# Designing a minibinder for a YlxR domain-containing protein

The target is a YlxR domain-containing protein, possibly one domain of it. The site spans strand residues, neighboring loops and a helical stretch, mixing hydrophobic and charged side chains.

Target sequence: MEPVRTCVGCRARAPRSALLRVVSIDSILVPDERATMPGRGAWVHKTPACVDTALRRRAFVRALRVSGPLDAQTLENRLNGYGNKVNGSK

Starting 88-residue minibinder: NEREYIRRALENPDYLIIFVARLMRAAREAKSPEALREVIRAFERVAKETEDERIKEILNRFIKRIRKNRGGGISKKDLREFIDFILQ

Computed backbone of the complex, before any changes:
Amino acid sequence: MEPVRTCVGCRARAPRSALLRVVSIDSILVPDERATMPGRGAWVHKTPACVDTALRRRAFVRALRVSGPLDAQTLENRLNGYGNKVNGSK
Amino acid sequence: NEREYIRRALENPDYLIIFVARLMRAAREAKSPEALREVIRAFERVAKETEDERIKEILNRFIKRIRKNRGGGISKKDLREFIDFILQ
């Protein structure tokens, strides 16, 4: 039976295989795609919408119990890379 | 436990990220030259035992900067670039 986690963006429950684990390393939000990094994590859908919502609502700050501000550039770039690589230029 | 983190860092690149970030923070926060030397020694061990030459070069540059700047010298941008390199 696969564990269920709550997306910190949209608040929906989903199988953890549908979600991305995110950790904070020196105030940098780091995608933990293999879910192997130690420490506290937050789970979010692999979509810009859920990540943007979590950022706006400061959900990573709360879930990871860290002080802000958080650097989201690595996380945001990884999400854009997922889409952009497949579709090419419009 | 540093020894456990070093072992895991050698086996798993994700743990390497964590360990390097911890060493950088420990270097910045070192309270004495002796504490700083201990952090640098741990950092050097990871760099020496890491098999990937590109990673080894980056870690040795970080160590050189930490020595030169008494524990500082590595920016958040430098750490982010290291993380991006490992996760590529």
């Amino acid at each position: 039976m696969e564990p269920v986690r709550t997306c910190v963006g949209c608040r929906a429950r989903a199988p953890r295989s549908a979600l991305l684990r995110v950790v904070s390393i020196d105030s940098i939000l780091v995608p933990d795609e293999r879910a192997t990094m130690p420490g506290r994590g937050a789970w979010v859908h692999k979509t810009p919408a859920c990540v943007d919502t979590a950022l706006r609502r400061r959900a990573f700050v709360r879930a990871l119990r860290v002080s802000g501000p958080l650097d989201a550039q690595t996380l945001e770039n990884r999400l854009n890379g997922y889409g952009n690589k497949v579709n090419g230029s419009k | 436990n540093e020894r456990e983190y070093i072992r895991r860092a050698l086996e798993n690149p994700d743990y390497l990220i964590i360990f390097v970030a911890r060493l950088m923070r420990a270097a910045r926060e070192a309270k004495s030259p002796e504490a700083l030397r201990e952090v640098i020694r741990a950092f050097e061990r990871v760099a020496k035992e890491t098999e990937d030459e590109r990673i080894k070069e980056i870690l040795n540059r970080f160590i050189k900067r930490i020595r030169k700047n008494r524990g500082g010298g590595i920016s958040k941008k430098d750490l982010r670039e290291f993380i991006d390199f490992i996760l590529q």

All structures and outcomes here come from prediction, not measurement, and real binding may differ. Each step mutates the incumbent, the best binder so far, and is judged against it.

## Step 1: M24F, E34R

Binder Met24 (helix 2) and Glu34 (helix 3) make no lasting target contact. What happens when they become aromatic and positive, respectively?

Prediction: The modelled interaction gets stronger, and both mutations are carried forward. Neither new side chain engages the target, so contacts do not explain the gain.

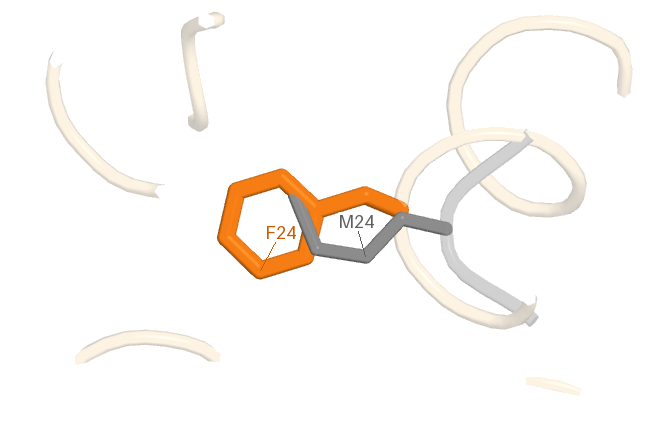
M24F, with no target residue near enough to draw; close-ups show old side chains gray, new ones orange and target residues blue. Each close-up shows one of several predicted models, with close polar atoms joined by dashes; a bond that most other predictions lack is treated as absent in the text.

## Step 2: I17V, R28M

On binder helix 2, Ile17 grazes target Ile25 and Met37, while Arg28 forms a salt bridge with target Asp26. How do a shorter side chain and an uncharged one fare?

Prediction: The pair is predicted to impair binding greatly, and the incumbent stays. Val17 grazes only Ile25, and Met28 scarcely reaches Asp26. Losing the Arg28 bridge may be costly, even though binder Arg25 now pairs with Asp26.

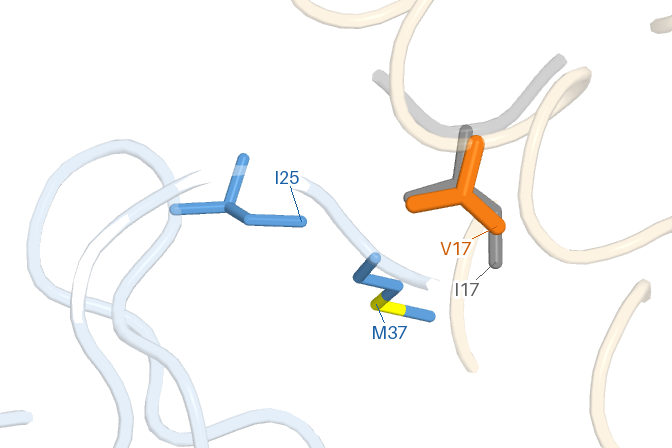
I17V beside target Ile25 and Met37.

## Step 3: R80Q, I83F

On binder helix 5, Arg80 pairs with target Asp71 and rests on Gln73, while Ile83 packs against target Val30. What follows from removing a charge and adding a ring?

Prediction: This variant is predicted to bind far more weakly and is dropped. Gln80 hydrogen-bonds to Asp71 and touches target Ile28; Phe83 contacts target Ile25, Ile28 and Val30. The wider packing may not repay the lost salt bridge, or the ring may fit poorly.

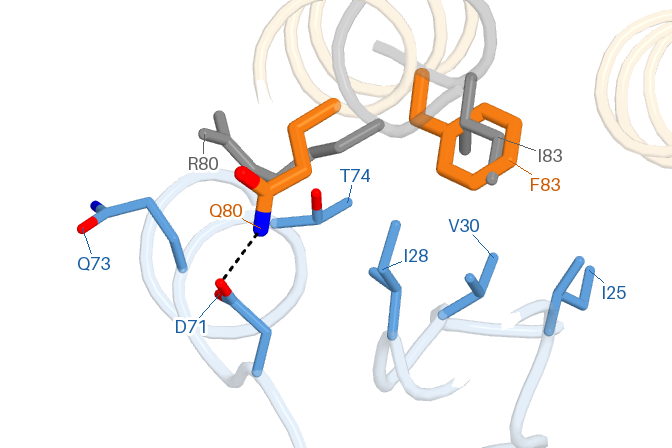
R80Q and I83F with target Ile25, Ile28, Val30, Asp71, Gln73 and Thr74.

## Step 4: D14G, K76N, L79E, R80K

Binder Asp14 (helix 2) hydrogen-bonds to target Thr36, touches Met37, pairs with Arg34 and lies near like-charged Asp32. On helix 5, Lys76 touches target Ser27 and Ile28, Leu79 touches target Asp26 and Ile28, and Arg80 bridges to target Asp71. What does replacing them all do?

Prediction: The mutations are computed to be highly unfavorable and are discarded. No reliable binding arrangement emerges. Plausibly, Glu79 repels Asp26 and glycine loosens helix 2, but the effects cannot be separated.

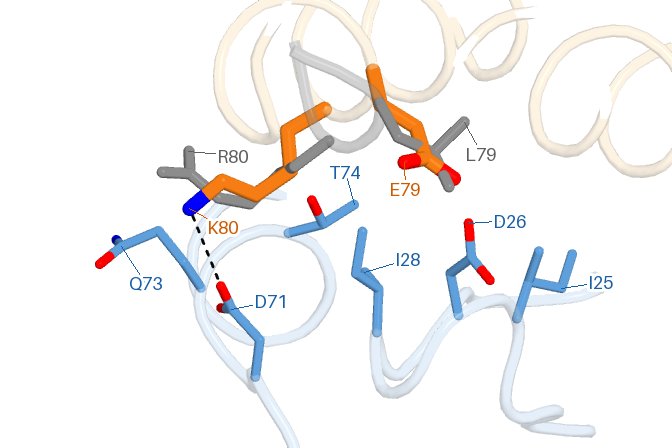
R80K and L79E near target Ile25, Asp26, Ile28, Asp71, Gln73 and Thr74.

## Step 5: Y5D, I18L, E51K, D84N

Binder Tyr5 (helix 1) and Glu51 (a loop) hold no target contact. Ile18 (helix 2) packs against target Ile25 and Pro38, and Asp84 (helix 5) hydrogen-bonds to target Thr74. How does this set compare?

Prediction: It is predicted to improve binding, and all four mutations join the incumbent. Leu18 and Asn84 keep the same partners, while Asp5 and Lys51 make no contact. Leucine may fit better, or less negative charge may suit the target's nearby aspartates, but no mutation can be credited alone.

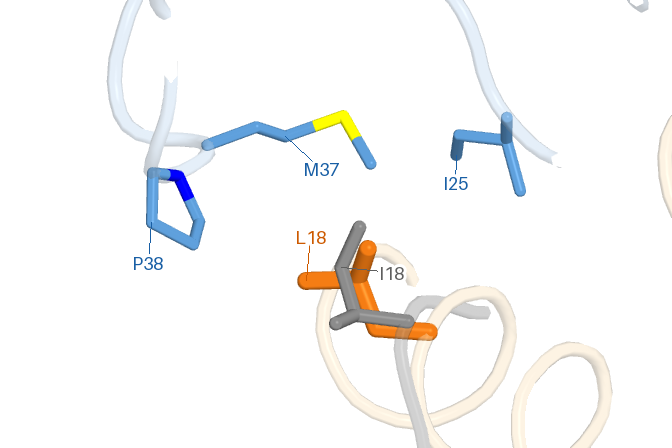
I18L with target Ile25, Met37 and Pro38.

## Step 6: N69G, K76R

Binder Asn69 (helix 4) has no target partner, and Lys76 brushes target Asp26, Ser27 and Ile28. What difference do glycine and arginine make?

Prediction: The modelled interaction is essentially unchanged, so the incumbent remains. Arg76 hydrogen-bonds to the Asp26 backbone and packs on Ile28, with no evident net benefit. Gly69 makes no contact.

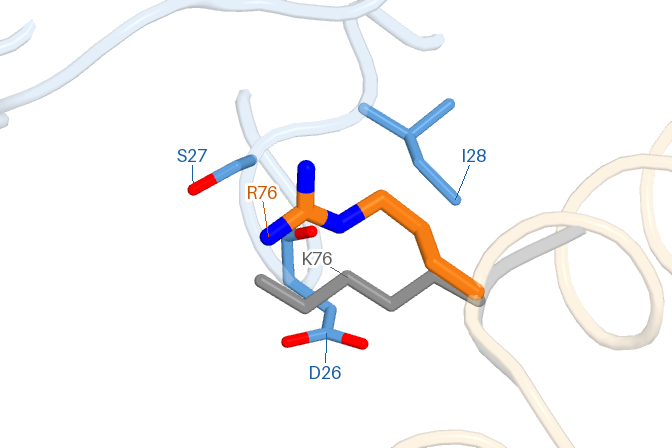
K76R beside target Asp26, Ser27 and Ile28.

## Step 7: L16A, K76R

Binder Leu16 (helix 2) does not engage the target, and Lys76 only skims it. What if Leu16 shrinks alongside the arginine substitution?

Prediction: The modelled interaction gets weaker, and neither mutation is kept. Arg76 repeats its step 6 contacts, which casts suspicion on L16A. Alanine has no target partner either, so the leucine may support the binder's own fold.

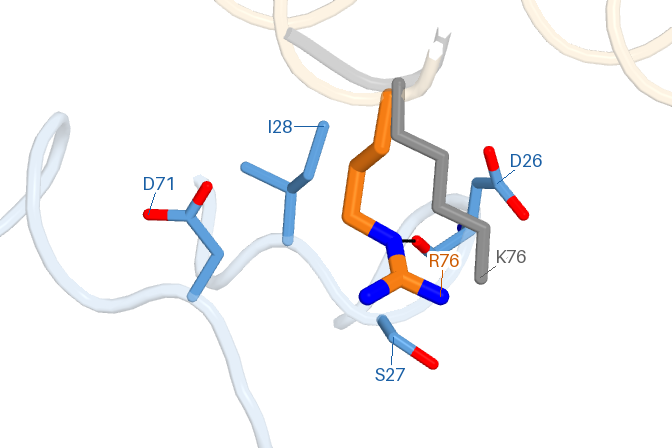
K76R with target Asp26, Ser27, Ile28 and Asp71.

## Step 8: N12D, K48R

Binder Asn12 (a loop) and Lys48 (helix 3) lack stable target contacts. What comes of adding an acid and exchanging one base for another?

Prediction: Predicted binding stays about level, and the incumbent stands. Binder Asp12 and Asp14 both gain salt bridges to target Arg34, while Arg48 stays unengaged. Pairing with this loop residue may be worth little because water competes for the charges.

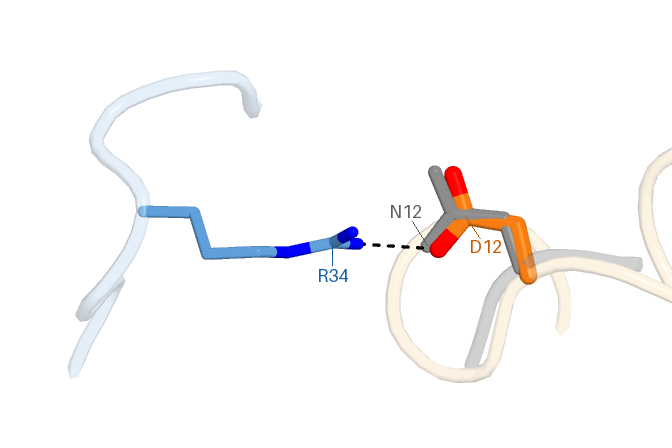
N12D next to target Arg34.

## Step 9: A26E, K76R

Binder Ala26 (helix 2) has no target contact, while Lys76 lightly touches target Asp26, Ser27 and Ile28. How do glutamate and arginine combine?

Prediction: They are computed to be roughly neutral and are not adopted. Glu26 finds no partner, and Arg76 rests on Ser27 and Ile28. Position 76 seems to accept either basic residue.

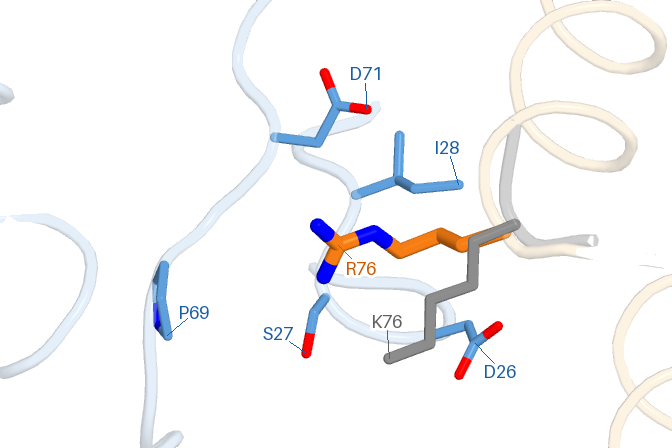
K76R near target Asp26, Ser27, Ile28, Pro69 and Asp71.

## Step 10: P13K, D14A, K48R, N69G

Among these binder residues, only Asp14 engages the target, through Thr36 and Met37, with Asp32 nearby. Pro13 precedes it in helix 2. What do these replacements bring?

Prediction: They are predicted to impair binding, so the incumbent stays. Ala14 keeps Met37 but loses the Thr36 hydrogen bond, and binder Tyr15 gains contact with target Pro38. K48R and N69G appeared in neutral steps, making the lost bond or the lost proline the likelier cause.

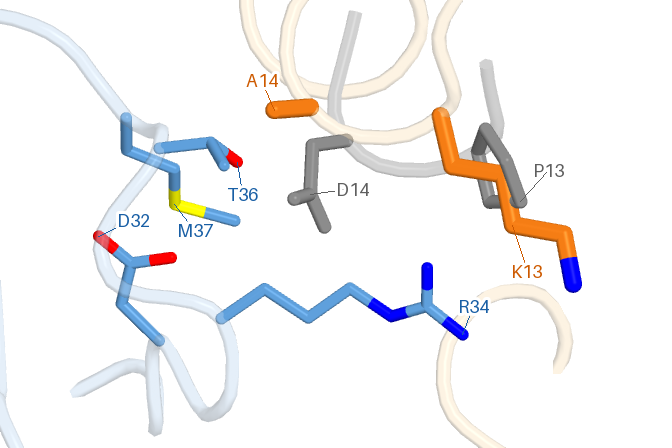
D14A and P13K with target Asp32, Arg34, Thr36 and Met37.

## Step 11: D14E, L18A, R28A, L87I

Binder Asp14 bonds to target Thr36, Leu18 packs against target Ile25 and Pro38, and Arg28 pairs with target Asp26. Leu87 (helix 5) rests on target Pro31 and makes a backbone hydrogen bond with Arg78. How does the interface respond?

Prediction: The modelled interaction gets much weaker, and the variant is dropped. Glu14 trades Thr36 for a salt bridge to target Arg34, Ala18 merely grazes Pro38, Ala28 loses contact, and Ile87 keeps only Pro31. These losses probably outweigh the new bridge and a hydrogen bond from binder Lys76 to the Asp26 backbone.

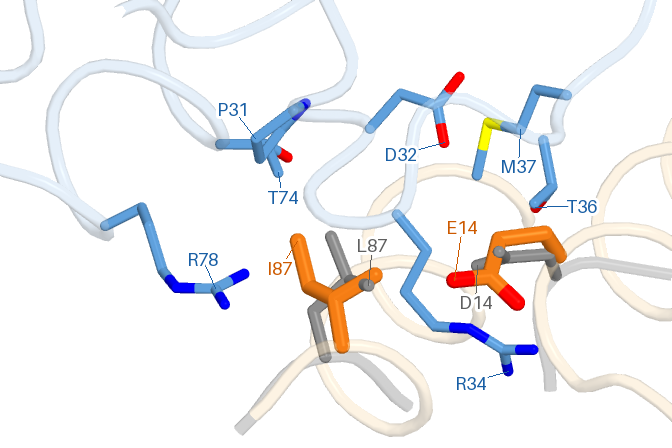
D14E and L87I with target Pro31, Asp32, Arg34, Thr36, Met37, Thr74 and Arg78.

## Step 12: D14W, A21M, R80P, L87F

Binder Ala21 (helix 2) brushes target Ile25. Asp14 contacts target Thr36 and Met37, Arg80 target Asp71 and Gln73, and Leu87 target Pro31 and Arg78. What happens with larger hydrophobic residues and a proline?

Prediction: The design is predicted to bind much more weakly and is set aside. Its placement is too uncertain to assign contacts. Proline cannot form a salt bridge and may distort helix 5, while the added bulk could crowd the interface.

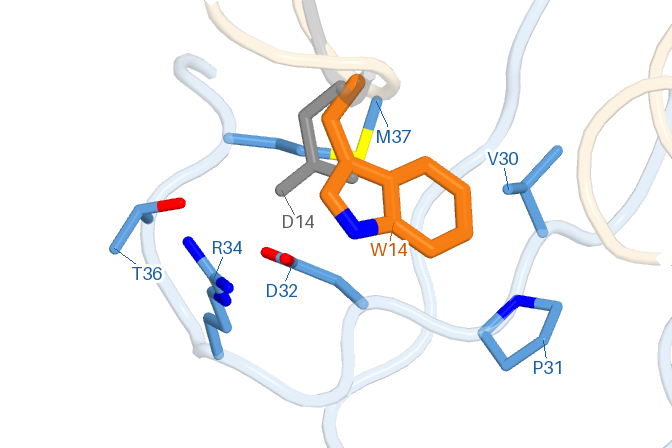
D14W, overlaid on the incumbent's pose, near target Val30, Pro31, Asp32, Arg34, Thr36 and Met37.

## Step 13: R28F, L79F, R80Q, I83E

Binder Arg28 and Arg80 pair with target Asp26 and Asp71, while Leu79 and Ile83 cover target Ile28 and Val30, respectively. What results from changing these charged and hydrophobic residues together?

Prediction: The combination is computed to be strongly unfavorable, with no dependable docking position, and the incumbent holds. Removing both arginines and placing an acid against hydrophobic Val30 are likely contributors.

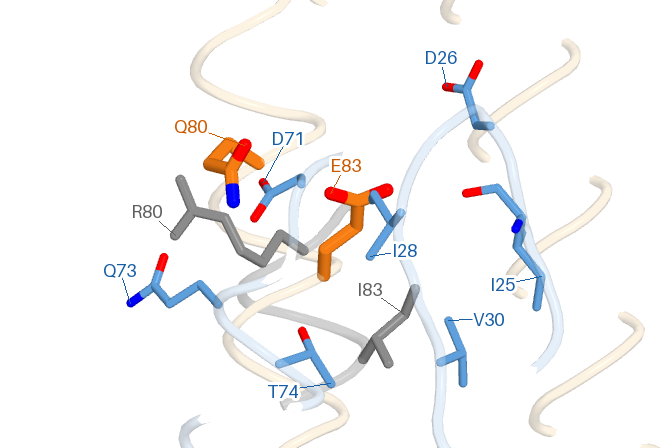
I83E and R80Q, overlaid on the incumbent's pose, near target Ile25, Asp26, Ile28, Val30, Asp71, Gln73 and Thr74.

## Step 14: E49R, I86V

Binder Glu49 (helix 3) and Ile86 (helix 5) have no consistent target partners. What do a charge reversal and a shorter side chain do?

Prediction: Modelled binding hardly changes, and neither is retained. Both new residues remain unengaged, which fits the neutral result.

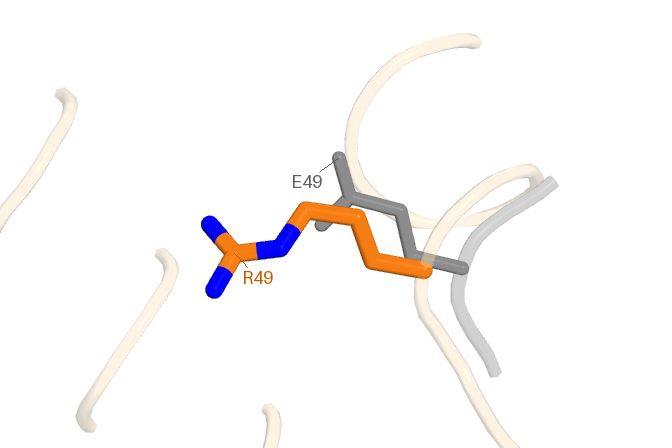
E49R, with no target residue close enough to show.

## Step 15: I17L, L18M, A21R, Q88D

Binder Ile17 and Ala21 graze target Ile25, Leu18 packs against it and Pro38, and terminal Gln88 brushes target Arg78. How does this remodelled surface compare?

Prediction: It is predicted to impair binding severely and is discarded. Leu17, Met18 and Arg21 all pack on Ile25; Met18 also touches target Met37 and Pro38, Arg21 pairs with target Asp26, and Asp88 still brushes Arg78. These richer contacts do not explain the loss, though crowding is possible.

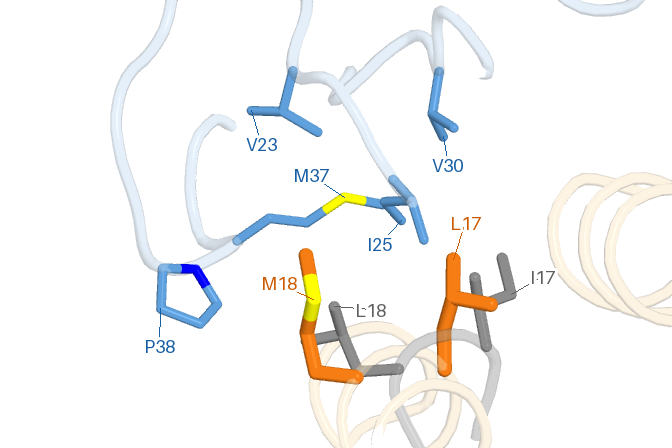
L18M and I17L with target Val23, Ile25, Val30, Met37 and Pro38.

## Step 16: L18F, I83V

Binder Leu18 lies against target Ile25 and Pro38, and Ile83 against target Val30. What if one grows while the other shrinks?

Prediction: The modelled interaction gets far weaker, leaving the incumbent in place. Phe18 keeps Pro38 but loses Ile25, while Val83 still touches Val30. The ring may fit badly, or valine may fill its space less well.

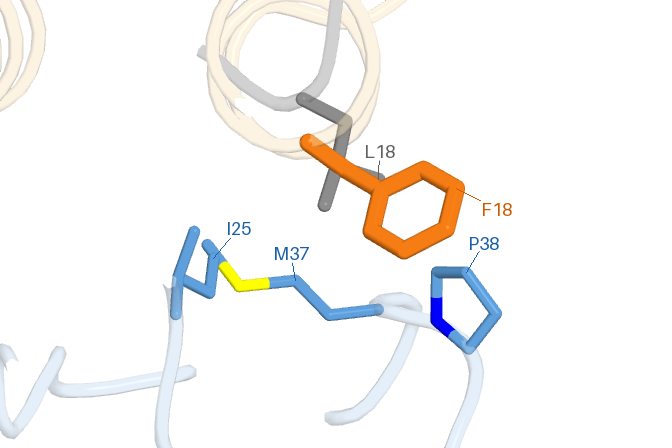
L18F beside target Ile25, Met37 and Pro38.

## The resulting design

The best design comes from step 5 and carries Y5D, I18L, M24F, E34R, E51K and D84N. It is predicted to bind more tightly than the start, with a confidently modelled interface.

Final sequence: NEREDIRRALENPDYLILFVARLFRAAREAKSPRALREVIRAFERVAKETKDERIKEILNRFIKRIRKNRGGGISKKDLREFINFILQ

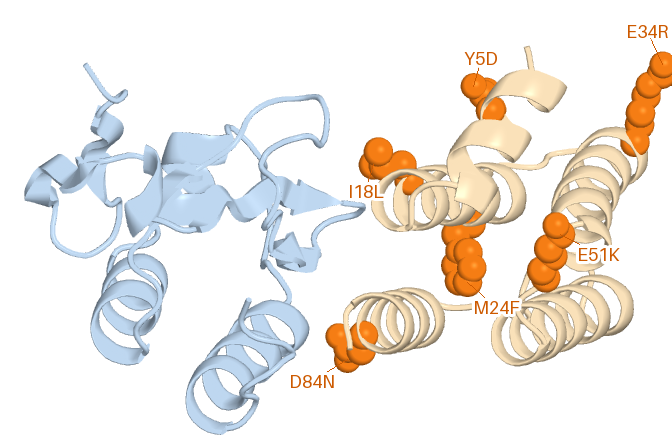
The final complex, with the target pale blue, the binder pale orange and side chains that differ from the start as orange spheres.

## What this target wants

Binder helices 2 and 5 carry the interface. Since mutations came in groups, the preferences at single positions are inferences.

The predictions favor medium-sized aliphatic side chains on the hydrophobic patch: leucine or isoleucine at binder position 18 against target Ile25 and Pro38, Leu79 against target Ile28, Ile83 against target Val30, and Leu87 against target Pro31. Around these, they favor binder Arg28 and Arg80 opposite target Asp26 and Asp71, Asp14 bonding to target Thr36, and asparagine or aspartate at position 84 bonding to target Thr74.

They argue against removing either arginine, putting acids at binder positions 79 or 83, resizing the residues at 18 and 83, or placing proline within helix 5. Trimming binder Leu16 also looks risky. Extra contacts from binder positions 12 and 76 bring no clear predicted gain, so preserving the central packing and salt bridges comes first.